Scientist: The target is the Impact N-terminal domain-containing protein from Treponema.

Its sequence is: MEVLTKYVKFEETIKGSRFLSELIPCSSQAQAREILKAQKAKYADATHVVHAFITGNGAEVKGMSDDGEPSGTAGRPALDVLSGRGCTNLILTITRWFGGTLLGTGGLVKAYGNGAKGVIAAANEEGAFQPLVAKRAFTFNADYSLLKPIKNLMESGNFHFWNVKEDFGTEVTLTGEIQADEYETFASKLKDLSNGKINL

The starting minibinder is: MKKRFTEEELSALAKYFKERLPNVKNIDAIEIEEDGEIYYAFAVIYEDGSRVLLKLEDYEGPLSEEEKEEILEKLREKAR

Structure prediction before any mutation:
């Protein structure tokens, strides 16, 4: 399972219609909707802004729309191609400016499928996909005298953290997430640093 | 206006159904927008490659335990 880490675009013209395919990182269904709204505002002059998104660590949450194209001709082919890549945490939008020549139902399916394939190929070439990193939650309390050594460990080690929070009470409570395969090394170093007082 | 499912609810439901259905390779929750209306479906892919699609036209988030069991039975019936 891989995730999208940066914006990628791909554009083509088919029988006078312009198709702009864009892959945009997002971490949730709600964020995908916000991005779609922004894309539709950005391309208010477009005939259609079709979308497909995938979120969830197992790619288990998906969404799509045809945005006024005939049912099943745009969002479904785009989502099917995107689903076949083995990725999550992204939204695909495909923006069409009608060029005066009808493509027919089969032509639309092919055009939107090719747009999705094209932007995925561009994303692969640009190294925009990276492995989904398994994360493990941690919580511990530390005496204030240990806070500086702990923060030095966290900053100078070869560790990857997310959502680290400090809650100041009688002791400092640190919570967050660490890359799962780094957890045991971090736990061992915390134990050593604290003379056995901090045990994850 | 129907109450939408959150991502957390959809992820939990996908897990809930996957744990309770035999030989499931994959299960997705799909949000589909048509004409400004949103509806949801679950797509199940079994290890033998067979596929089941169940539309949730009559449900709103969050689901009760009774509603989860109702959907689960529908998925089991389609798998037969």
């Amino acid at each position: 399972m891989e995730v999208l880490t940066k914006y990628v675009k791909f554009e083509e013209t088919i029988k006078g219609s312009r198709f702009l395919s864009e892959l945009i990182p997002c971490s949730s269904q709600a964020q995908a909707r916000e991005i779609l709204k922004a894309q539709k505002a950005k391309y208010a002059d477009a005939t259609h802004v079709v979308h497909a998104f995938i979120t969830g660590n197992g790619a288990e949450v998906k969404g799509m729309s045809d945005d006024g194209e005939p049912s099943g001709t745009a969002g479904r082919p785009a989502l099917d191609v995107l689903s076949g890549r083995g990725c999550t945490n992204l939204i695909l939008t495909i923006t069409r400016w009608f060029g005066g020549t009808l493509l027919g139902t089969g032509g639309l399916v092919k055009a939107y499928g090719n747009g999705a394939k094209g932007v995925i190929a561009a994303a692969n070439e640009e190294g925009a996909f990276q492995p989904l990193v398994a994360k493990r939650a941690f919580t511990f309390n530390a005496d204030y005298s240990l806070l500086k050594p702990i923060k030095n460990l966290m900053e100078s080690g070869n560790f990857h953290f997310w959502n680290v929070k400090e809650d100041f009470g009688t002791e400092v409570t640190l919570t967050g997430e660490i890359q799962a395969d780094e957890y045991e090394t971090f736990a061992s170093k915390l134990k050593d640093l604290s003379n056995g007082k901090i045990n994850l | 206006m129907k109450k939408r499912f959150t991502e957390e609810e959809l992820s939990a439901l996908a897990k809930y159904f996957k744990e309770r259905l035999p030989n499931v390779k994959n299960i997705d929750a799909i949000e589909i927008e048509e004409d400004g209306e949103i509806y949801y479906a679950f797509a199940v892919i079994y290890e033998d490659g067979s596929r089941v699609l169940l539309k949730l036209e009559d449900y709103e988030g969050p689901l009760s335990e009774e509603e989860k069991e109702e959907i689960l039975e529908k998925l089991r019936e389609k798998a037969r």

Colleague: All structures and effects on binding here are computed, so they are plausible estimates rather than measurements.

Scientist: What happens with Glu7 to Asp, in the binder's first helix?

Colleague: Computed binding goes up sharply, making this the best design so far. Both side chains touch target Ser28 and Gln29 and hydrogen-bond to Thr55 and the Gln29 backbone. Asp adds a hydrogen bond to target Gln29, as does the backbone of binder Phe5, while binder Glu31 loses its own. The shorter side chain may let this region settle closer.

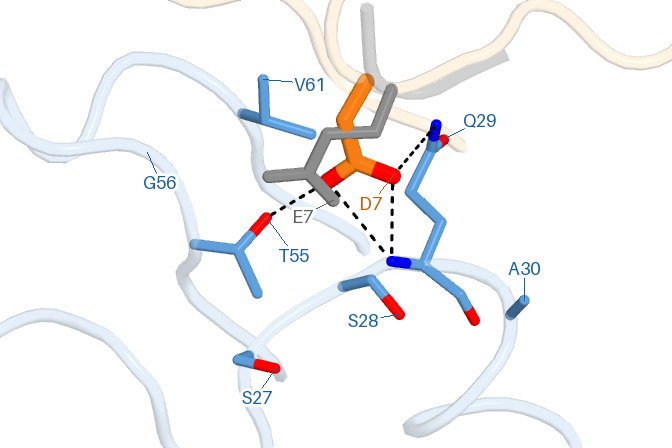
Glu7 to Asp near target Ser28, Gln29 and Thr55, with the old side chain gray, the new one orange and target residues blue. Each close-up shows one of several predicted models, with close polar atoms joined by dashes; the text counts only contacts that most of the models share.

Scientist: Keeping Asp7, what about Ser11 to Lys in that helix, with Ile30 to Leu in the first strand?

Colleague: The modelled interaction gets weaker. Lysine lies against target Glu60 and Val61 but lacks serine's hydrogen bond to Glu60, while leucine keeps isoleucine's contact with target Lys62. The lost bond may matter, though neither replacement is isolated.

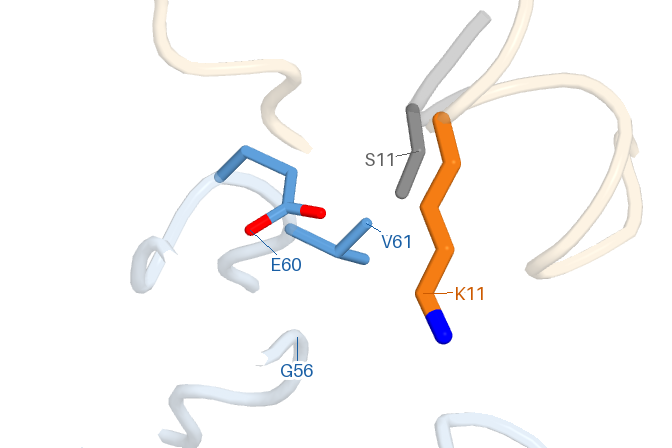
Ser11 to Lys beside target Glu60 and Val61.

Scientist: And Ser11 to Asp with Ile30 to Val?

Colleague: That pair is strongly disfavored by the calculation. No reliable bound arrangement emerges, so the new contacts are unknown. Aspartate might repel target Glu60, serine's former partner, but the smaller valine could also contribute.

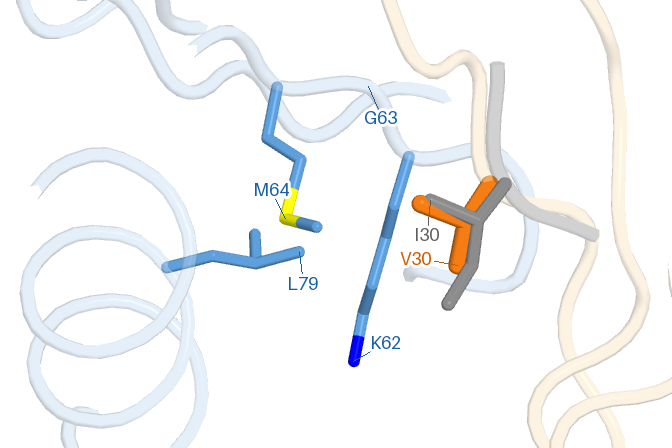
Ile30 to Val, superimposed on the earlier design's pose, near target Lys62, Met64 and Leu79.

Scientist: What about Arg4 to Asp, in a binder loop, with Glu34 to His in the first strand?

Colleague: Computed binding is about unchanged, so neither is kept. Asp4 turns a like-charge encounter with target Arg33 into a salt bridge, and binder Tyr40 gains a hydrogen bond to that arginine. Glu34 only grazes target Ser71, and histidine finds no lasting partner. The better charge pairing brings no evident net benefit.

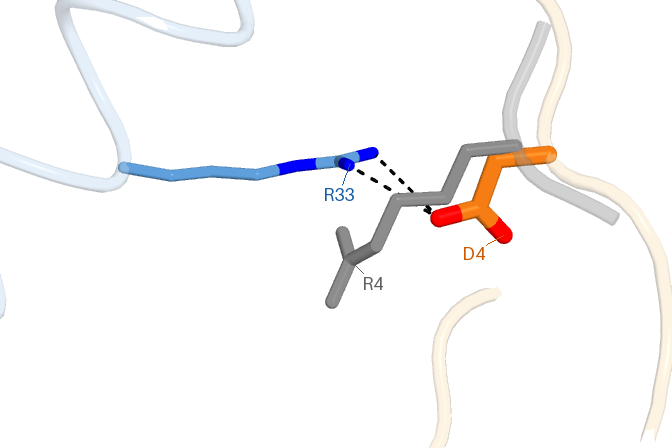
Arg4 to Asp beside target Arg33.

Scientist: How does Arg4 to Lys fare with Asp28 to Thr, in the first strand?

Colleague: Computed binding goes down steeply. Lysine leaves a positive charge near target Arg33, as before. Threonine touches target Glu60 and Lys62 but cannot make aspartate's salt bridge to Lys62. That loss is a plausible cause, although the two replacements aren't separated.

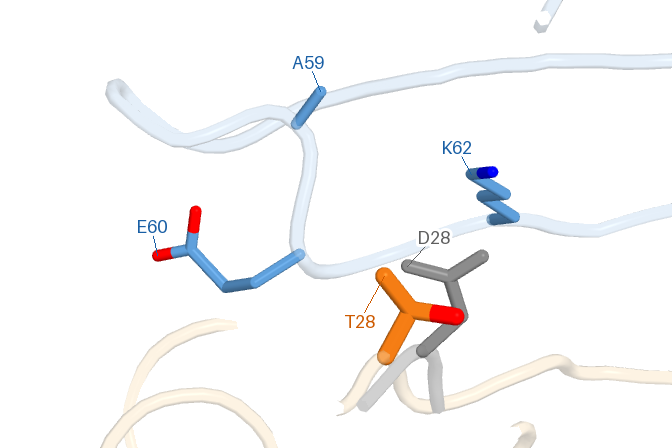
Asp28 to Thr near target Glu60 and Lys62.

Scientist: And Asp28 to His with Glu31 to Gln, along the same strand?

Colleague: The modelled interaction stays about level, and neither carries forward. The salt bridges to target Lys62 and Arg33 disappear. However, His28 rests against target Glu60 and Lys62, Gln31 meets target Phe53, and both Gln31 and binder Tyr40 hydrogen-bond to target Gln29. These gains may offset the losses.

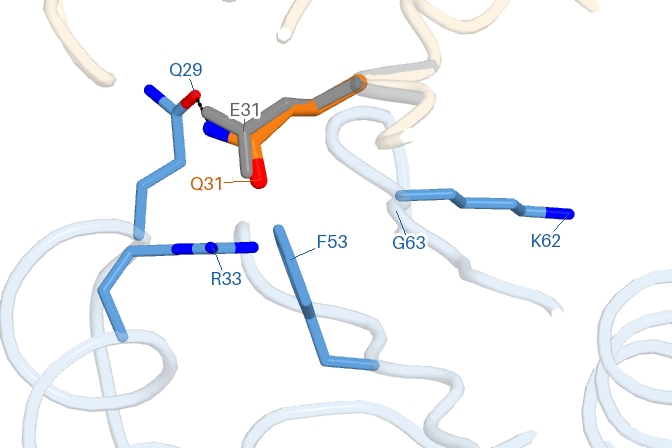
Glu31 to Gln among target Gln29, Arg33 and Phe53.

Scientist: What do Asn26 to Arg and Ile27 to Val do, earlier in that strand?

Colleague: Together they are favored by the calculation and join the best design so far. Asparagine has no stable target contact, whereas arginine hydrogen-bonds to the backbone of target Gly58 and Ala59, despite the positive Lys62 nearby. Either residue at binder position 27 only brushes target Glu60. Arginine's reach may explain the gain, but valine could share in it.

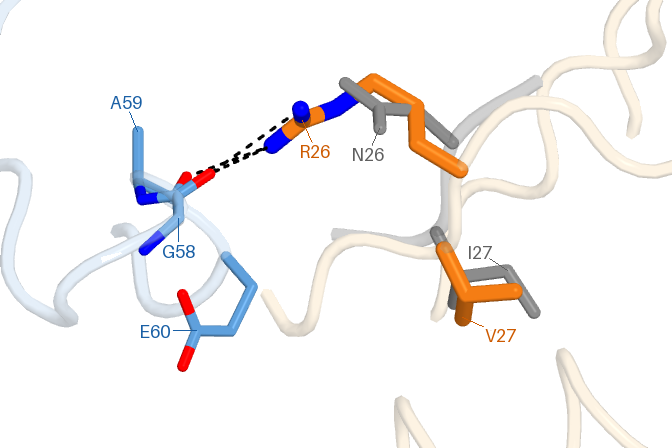
Asn26 to Arg and Ile27 to Val near target Gly58, Ala59 and Glu60.

Scientist: From there, what about Ile30 to Lys alone?

Colleague: It is computed to be highly unfavorable. Isoleucine lies against target Lys62, while the variant cannot be placed on the target with confidence. Presumably a positive charge is a poor substitute for a nonpolar side chain beside that lysine.

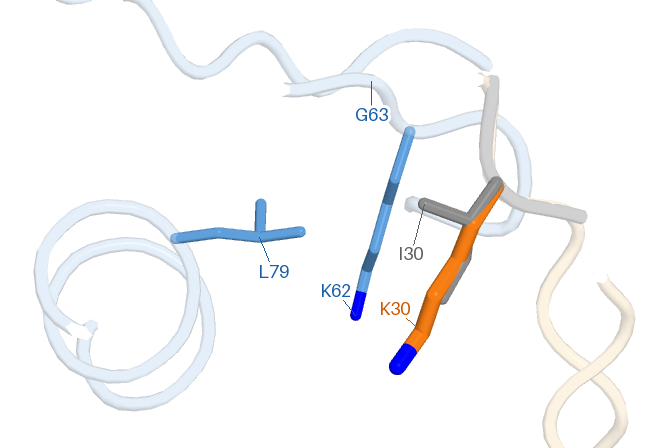
Ile30 to Lys, superimposed on the earlier design's pose, near target Lys62 and Leu79.

Scientist: And next door, Ala29 to Leu?

Colleague: The modelled interaction gets much weaker. The backbone hydrogen bonds to target Glu60 and Lys62 persist, and small shifts elsewhere don't explain the drop. Leucine may simply be too bulky here.

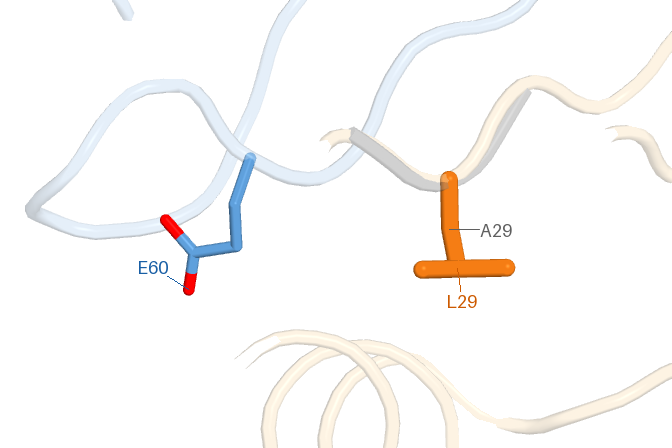
Ala29 to Leu beside target Glu60.

Scientist: What about Arg4 to Glu with Tyr39 to Ser, in the second strand?

Colleague: Computed binding hardly moves, and the pair is left out. Glu4 forms a salt bridge with target Arg33, and neither residue at binder position 39 steadily engages the target. Binder Asp7 loses a hydrogen bond to target Gln29, perhaps cancelling the relief from charge repulsion.

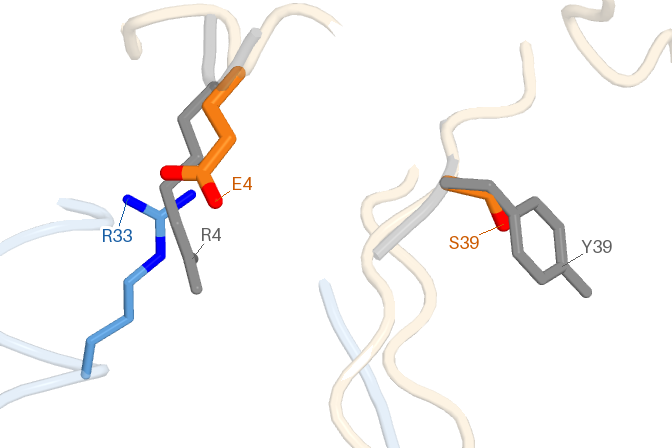
Arg4 to Glu and Tyr39 to Ser, shown with target Arg33.

Scientist: What does Asp28 to His do by itself?

Colleague: It is disfavored by the calculation. Histidine touches target Glu60 and Lys62 without the salt bridge, and binder Arg26 loses its hydrogen bonds to the target backbone. Aspartate may both pair with Lys62 and help position that arginine, which the earlier His28 variant lacks.

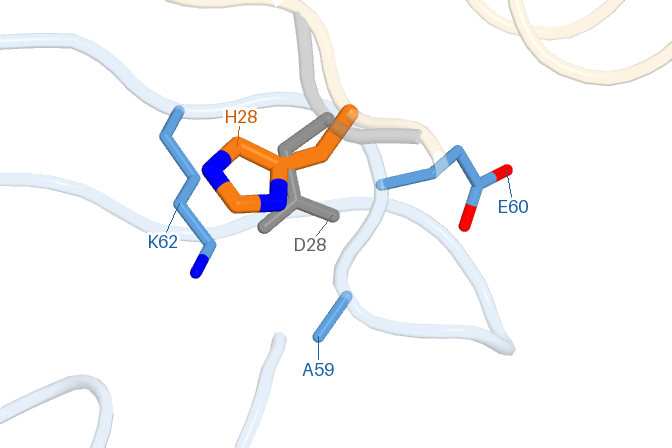
Asp28 to His near target Ala59, Glu60 and Lys62.

Scientist: And Arg26 to Gln?

Colleague: The modelled interaction is much the same, so arginine stays. Glutamine keeps the hydrogen bond to target Gly58 and loses the one to Ala59, but also removes the like charge near target Lys62. That may be an even trade.

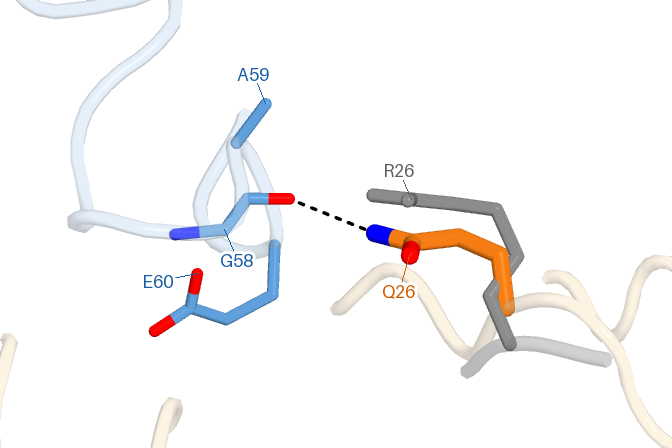
Arg26 to Gln beside target Gly58 and Ala59.

Scientist: How about Ser11 to Thr with Ala43 to Glu, in the second strand?

Colleague: Computed binding goes up, and both enter the best design so far. Threonine preserves serine's contact and hydrogen bond with target Glu60. Glutamate forms a salt bridge with target Arg76, where alanine has no steady partner, and binder Ile30 now meets target Leu79. The bridge is a likely contributor, though its effect isn't isolated.

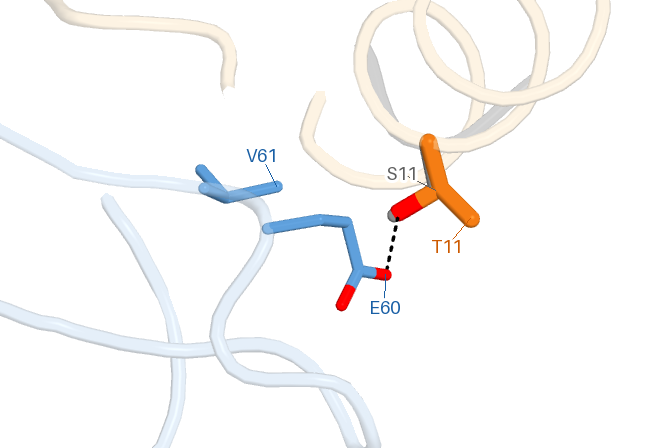
Ser11 to Thr beside target Glu60 and Val61.

Scientist: What about binder Glu31 to Leu and Glu33 to Leu?

Colleague: The pair is computed to be roughly neutral, so both glutamates remain. Leu31 trades the salt bridge with target Arg33 for contact with Gln29 and Phe53, and Leu33 adds contact with target His51. Backbone hydrogen bonds to target Lys62 and Met64 survive, which may explain the tolerance.

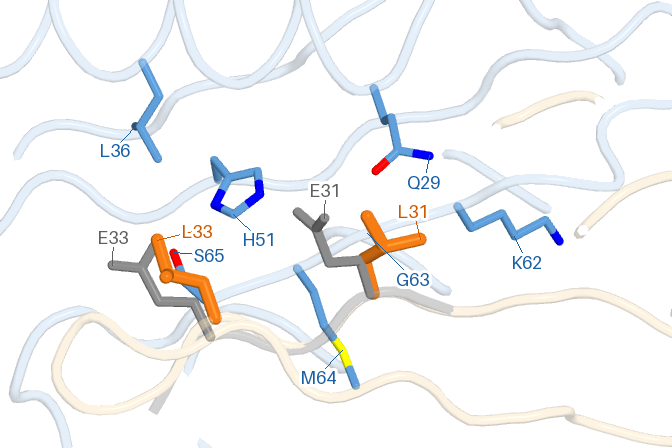
Glu31 to Leu and Glu33 to Leu near target Gln29, His51, Lys62 and Met64.

Scientist: And Asp7 to Glu with Tyr40 to Phe, in the second strand?

Colleague: Computed binding goes down. Glutamate reaches target Val61, but the extra hydrogen bonds from binder Asp7 and Phe5 to target Gln29 vanish. Either ring at binder position 40 only skims Gln29. This fits the earlier preference for aspartate, without excluding an effect of phenylalanine.

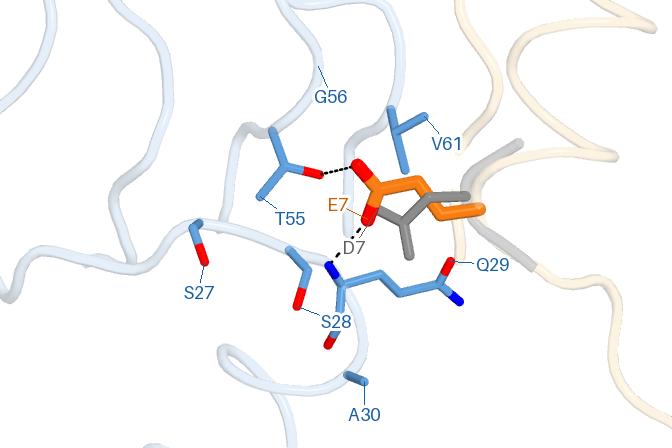
Asp7 to Glu near target Gln29, Thr55 and Val61.

Scientist: Which design comes out best overall?

Colleague: The one carrying Asp7, Thr11, Arg26, Val27 and Glu43. Its computed binding is far stronger than the starting design's, and its interface is predicted with confidence.

Its sequence is: MKKRFTDEELTALAKYFKERLPNVKRVDAIEIEEDGEIYYAFEVIYEDGSRVLLKLEDYEGPLSEEEKEEILEKLREKAR

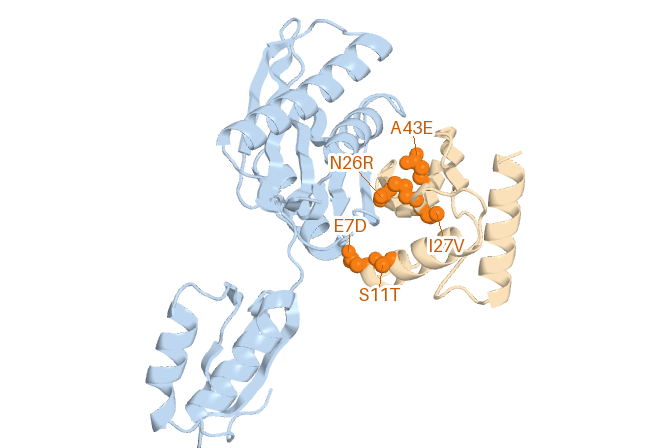
The final complex, with the target pale blue, the binder pale orange and side chains that differ from the start as orange spheres.

Scientist: So what does this target want from a binder?

Colleague: The predictions favor a strand whose backbone at positions 29, 31 and 33 pairs with target Glu60, Lys62 and Met64. Along that binder strand, they prefer negative Asp28 facing target Lys62, small Ala29 and nonpolar Ile30. In the binder's helix, short, acidic Asp7 against target Gln29 and Thr55 gives the clearest single gain.

Paired replacements also suggest a small hydroxyl side chain at binder position 11 for target Glu60, a long hydrogen-bond donor at 26 for target Gly58, and an acid at 43 for target Arg76. Binder positions 31 and 33 appear tolerant, and an acid at 4 shows no net advantage in the pairs tried. The predictions argue against bulk at 29, lysine at 30, giving up the acid at 28 and, less certainly, either charge at 11.